The target was the Filament-A precursor from Prevotella: MKTIIESLLELADISDNNNRIKLYKGMAQKLRDATKEVQFHLMECFYSNLCGLMAHSEMGRTEYKKVNQLLEHFHNILVK

The starting antibody Fv, numbered sequentially along its heavy (HC) and light (LC) chains, was: VH: QVQLQESGPGLVAPSQSLSITCTVSGFSLTSYGVNWVRQPPGKGLEWLGMIKGSGATLYNSALKSRLSISKDNSKSQVFLKMNSLHTDDTARYYCARGEDLSMDYWGQGTTLTVSS VL: DIVLTQSPASLSASVGETVTITCRASGNLDLNVAWYQQKQGKSPQLLVYYVEYLADGVPSRFSGSGSGTQYSLKINSLQPEDFGSYYCQHANSASVTFGGGTKLEIK

Every structure and binding effect here, however plausible, was computed rather than measured.

We began with HC G53->M + LC Y53->W. The glycine's backbone hydrogen-bonded to target E58, and the tyrosine grazed target K22 and G26. Binding-wise, the variant was predicted to be severely impaired. No reliable pose emerged, and either larger side chain could have been responsible.

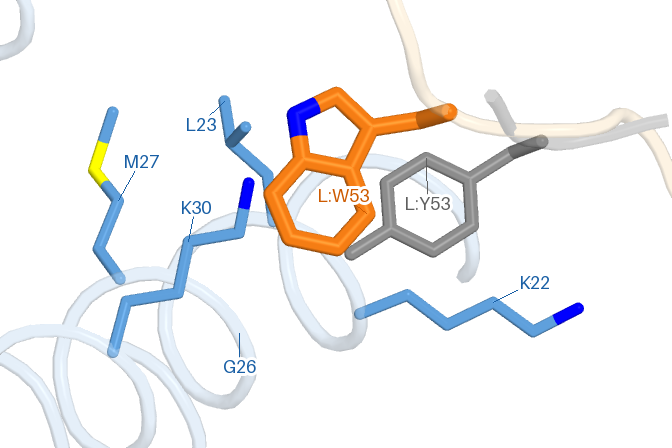
LC Y53->W near target K22, L23 and G26, with the old side chain gray, the new one orange and target residues blue. These views use one predicted model apiece and draw its polar contacts as dashes; the discussion ignores those that don't recur across predictions.

Next came HC S31->N, at a serine that only brushed target E58. With it installed, the design was expected to prove an equivalent binder. Asparagine brushed E58 just as lightly, suggesting a peripheral position.

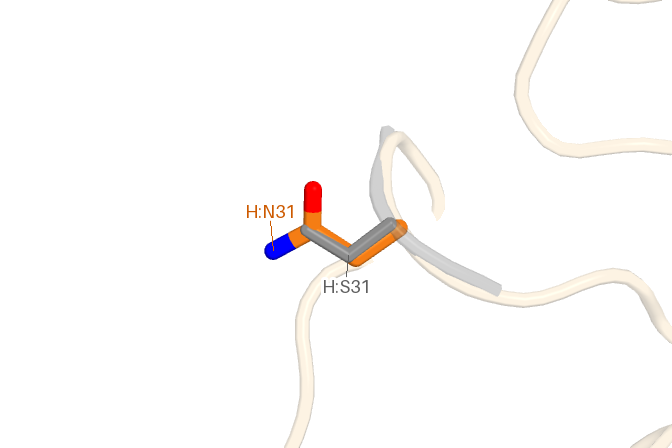
HC S31->N, with no target residue close enough to draw.

Then came HC L101->A + LC Y50->R + LC V96->L. The leucine lay against target G52, L53 and H56, the tyrosine covered N19, L23 and L53, and the valine grazed H56. For this binder, the trio greatly hindered predicted binding. The model could not settle on a pose, perhaps because both residues covering target L53 had changed at once.

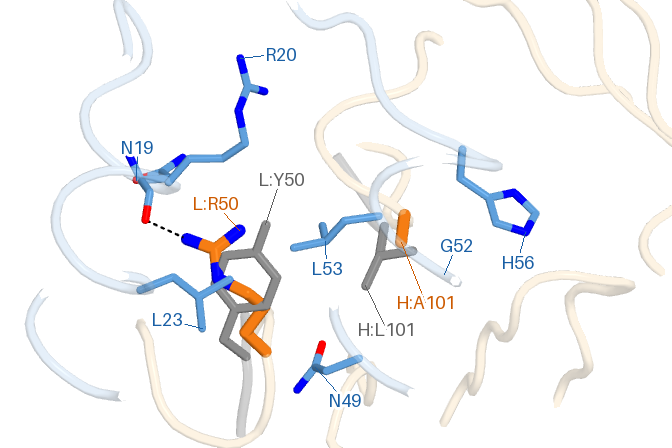
LC Y50->R + HC L101->A beside target L23, L53 and H56.

LC D30->T + LC Y50->G replaced that same tyrosine, along with an aspartate that touched target C45 and hydrogen-bonded to S48. Introduced into this binder, the pair was a major setback for modelled binding. Again there was no trustworthy pose. Stripping the ring from the target's leucines was a plausible cause, though the aspartate's loss could also have mattered.

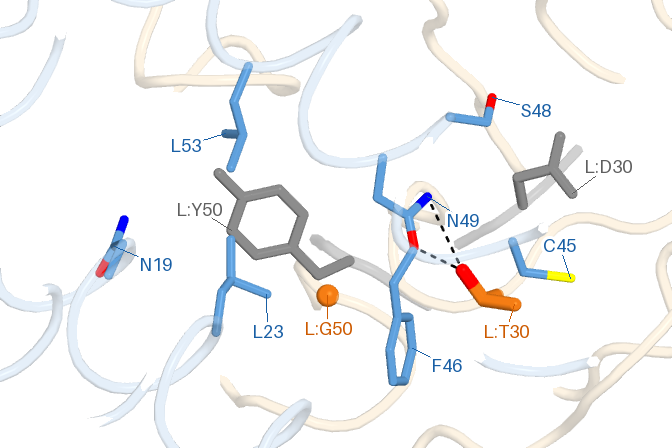
LC D30->T + LC Y50->G near target L23, C45, S48 and L53.

HC L101->N changed only the leucine resting on target G52, L53 and H56. In this variant, the predicted bond with the target was far weaker than in the running best, still the starting design. No convincing pose remained, suggesting that the interface, as then arranged, relied on packing that a polar amide could not supply.

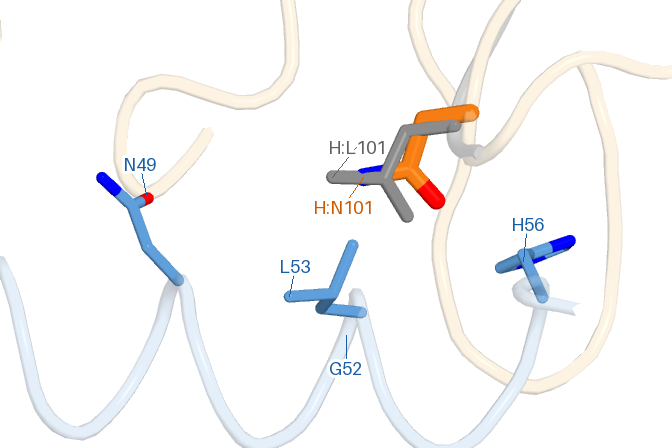
HC L101->N beside target G52, L53 and H56.

The following step was LC L31->F, at a leucine leaning on target F46. Checked in silico, it looked like a binder upgrade and became the running best. Phenylalanine reached both L42 and F46, while its backbone and LC N32 gained hydrogen bonds to target N49. The larger ring probably covered this hydrophobic patch more fully.

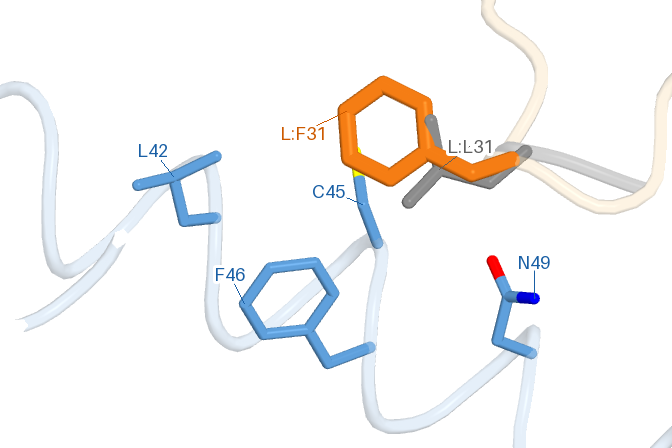
LC L31->F among target L42, C45, F46 and N49.

HC G98->K + LC A55->E altered two residues with no steady hold on the target. Binding-wise, the variant was predicted to be improved, and both edits were carried forward. The lysine lay against target H56 and hydrogen-bonded to it, while the glutamate made no lasting contact. Lysine's reach was the likelier explanation, but neither edit was tested alone.

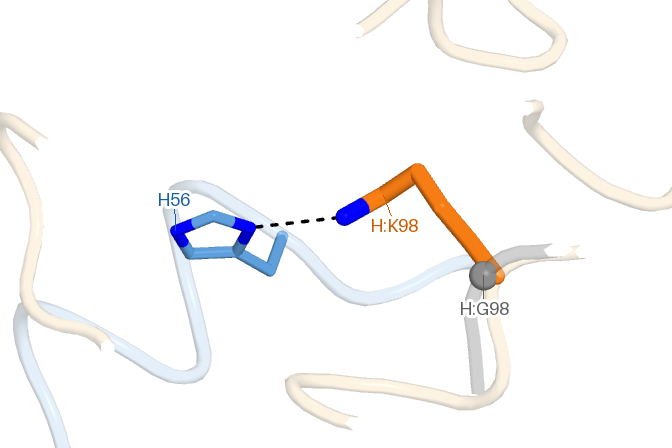
HC G98->K beside target H56.

We then had HC K52->R + HC G53->S + HC E99->N. The lysine hydrogen-bonded to the backbone of target M54, A55 and S57, the glycine to E58, and the glutamate to N17. With these installed, the design was expected to prove an inferior binder. Serine added a bond to E58 and asparagine kept N17, but arginine merely skimmed H56 and E58. The lost backbone bonds may have outweighed the gain.

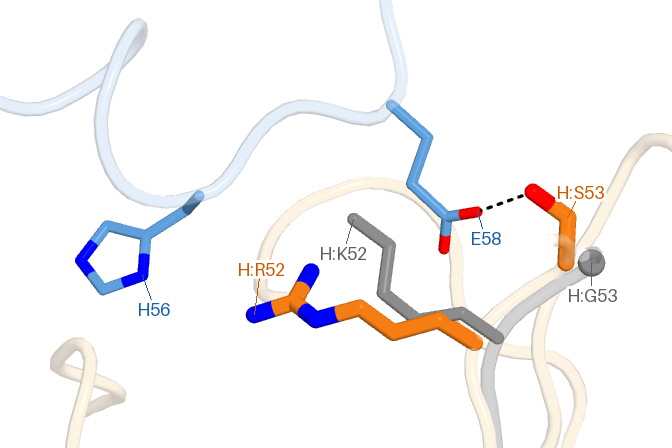
HC K52->R + HC G53->S near target H56 and E58, with the old binder laid onto the new pose.

HC K52->R + LC D30->Y replaced that lysine again, plus the aspartate now resting on target C45 and F46. For this binder, the pair hindered computed binding. Yet arginine bonded to the backbone of A55 and S57 and formed a salt bridge with E58, while tyrosine met C45, S48 and N49. Some contacts vanished, including LC F31's with target L23, but the balance offered no clear explanation.

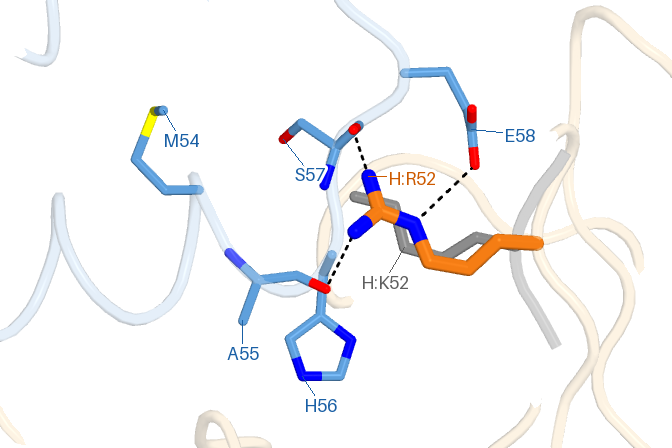
HC K52->R along target M54 through E58.

Next was HC E99->N + HC L101->S + LC A94->P. The glutamate bonded to target N17, the leucine sat on G52, L53 and H56, and the alanine had no steady partner. Introduced together, they were an improvement for predicted binding and gave the new running best. Asparagine retained N17, serine touched only H56, and proline stayed clear. The pose shifted: HC K52 released target M54 and A55, while E58 gained a salt bridge from HC K98 and a backbone hydrogen bond from HC G33. That new grip may explain why the leucine was now dispensable, though no single edit could be credited.

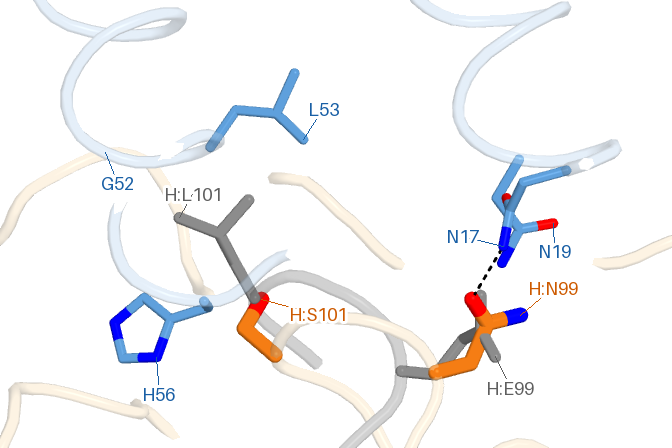
HC L101->S + HC E99->N near target N17, L53 and H56.

HC Y32->D replaced a tyrosine in glancing contact with target N17 and E58. In this variant, the modelled bond was about as strong as in the running best, which stayed in place. Aspartate only grazed E58, so the ring had apparently contributed little.

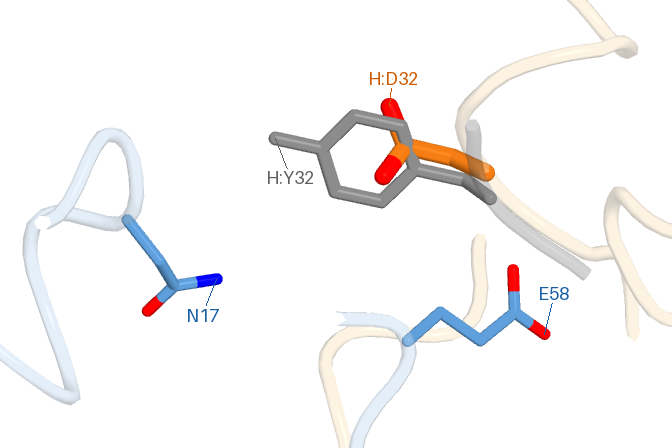
HC Y32->D near target N17 and E58.

HC N99->D changed the asparagine hydrogen-bonded to target N17. Checked in silico, it looked like a steep binder downgrade. Aspartate bonded to both N17 and N19, but HC G33 lost its bond to target E58. Glutamate had served here earlier, so charge alone was an incomplete explanation; perhaps this shorter acid unsettled the shifted pose.

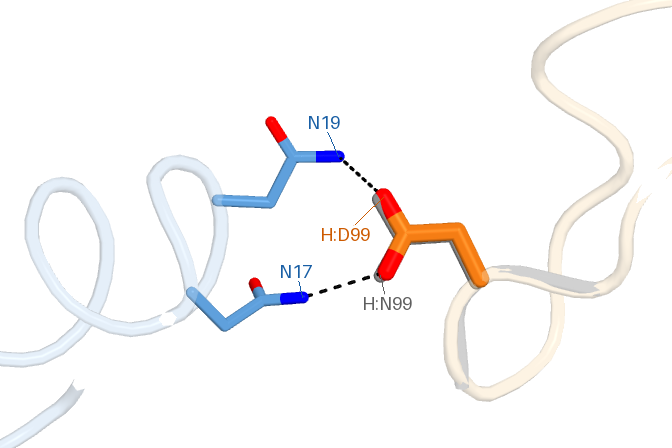
HC N99->D beside target N17 and N19.

Then came HC S31->N + HC Y32->L + LC F31->M. The first two residues lay at the fringe of target E58, while the phenylalanine now rested on L23, N49 and L53. Binding-wise, the variant was predicted to be impaired. Methionine kept those partners, but LC D56 lost its bond to target N18. Since both HC positions had tolerated single edits, suspicion fell on trading a rigid ring for a flexible chain.

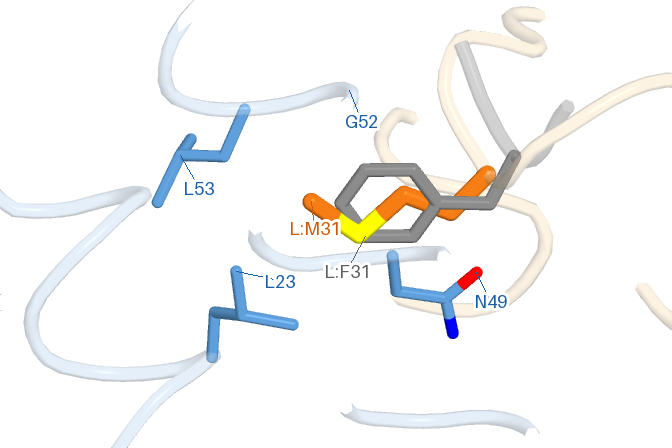
LC F31->M against target L23, N49 and L53.

In LC Y50->H + LC E52->L + LC A91->V, the tyrosine had covered target L23 and L53, the glutamate had paired with K30, and the alanine's backbone had bonded to H56. With these installed, the design was expected to prove a far inferior binder. Histidine traded L53 for N49, leucine could form no salt bridge, and valine touched H56 without the bond. LC F31 also left both target leucines. Hydrophobic and polar losses probably added up.

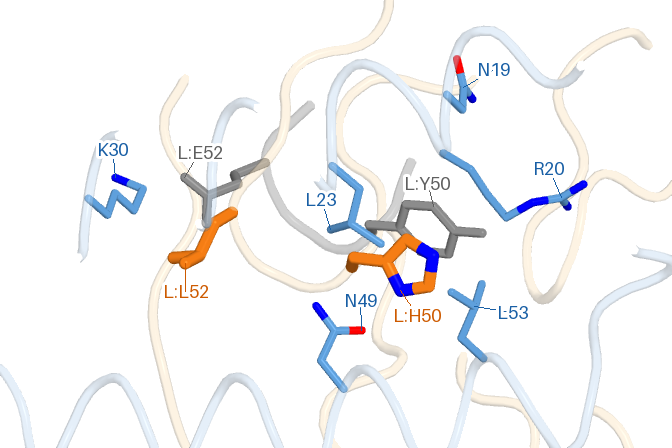
LC Y50->H + LC E52->L near target L23, K30, N49 and L53.

HC G53->H + LC A91->N changed residues whose backbones bonded to target E58 and H56, respectively. For this binder, the pair was roughly binding-neutral in the model and was not kept. Each retained its backbone bond and added packing and a side-chain bond to the same partner. HC D100 lost its bond to target S57, possibly offsetting those gains.

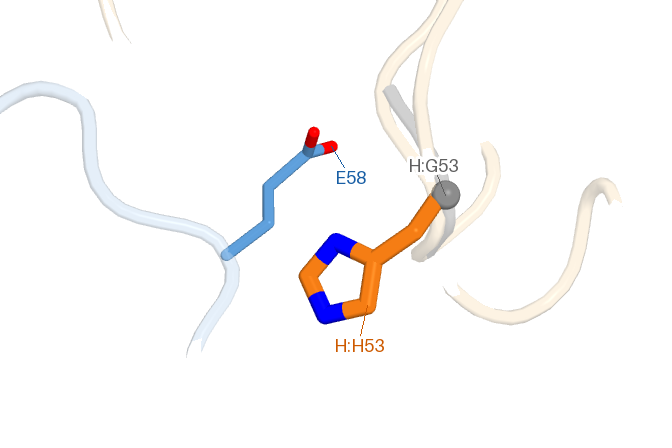
HC G53->H beside target E58.

The overall best, predicted to bind far better than the start, carried HC G98->K + HC E99->N + HC L101->S + LC L31->F + LC A55->E + LC A94->P: VH: QVQLQESGPGLVAPSQSLSITCTVSGFSLTSYGVNWVRQPPGKGLEWLGMIKGSGATLYNSALKSRLSISKDNSKSQVFLKMNSLHTDDTARYYCARKNDSSMDYWGQGTTLTVSS VL: DIVLTQSPASLSASVGETVTITCRASGNLDFNVAWYQQKQGKSPQLLVYYVEYLEDGVPSRFSGSGSGTQYSLKINSLQPEDFGSYYCQHANSPSVTFGGGTKLEIK

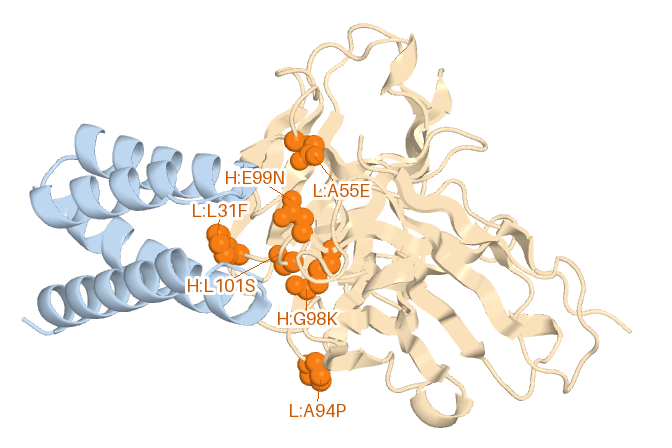
The final complex, with the target pale blue, the binder pale orange and side chains differing from the start as orange spheres.

So what did this target want? The predictions favored aromatic cover for its helical L23 and L53, from LC F31 and LC Y50. Every variant replacing that tyrosine fared far worse, although always alongside other edits. At target H56 and E58, they favored a long, positive side chain at HC 98, supported by backbone bonds from HC G33, HC G53 and LC A91. Acids at HC 100, LC 52 and LC 56 met target R20, K30 and K22, respectively, and neutral HC N99 held target N17.

The predictions argued against aspartate at HC 99, against asparagine at HC 101 in the original pose, and more tentatively against arginine at HC 52. Serine at HC 101 was favored only with its companion edits, and HC 31 and HC 32 seemed to offer little. Extra hydrogen bonds alone did not guarantee better predicted binding.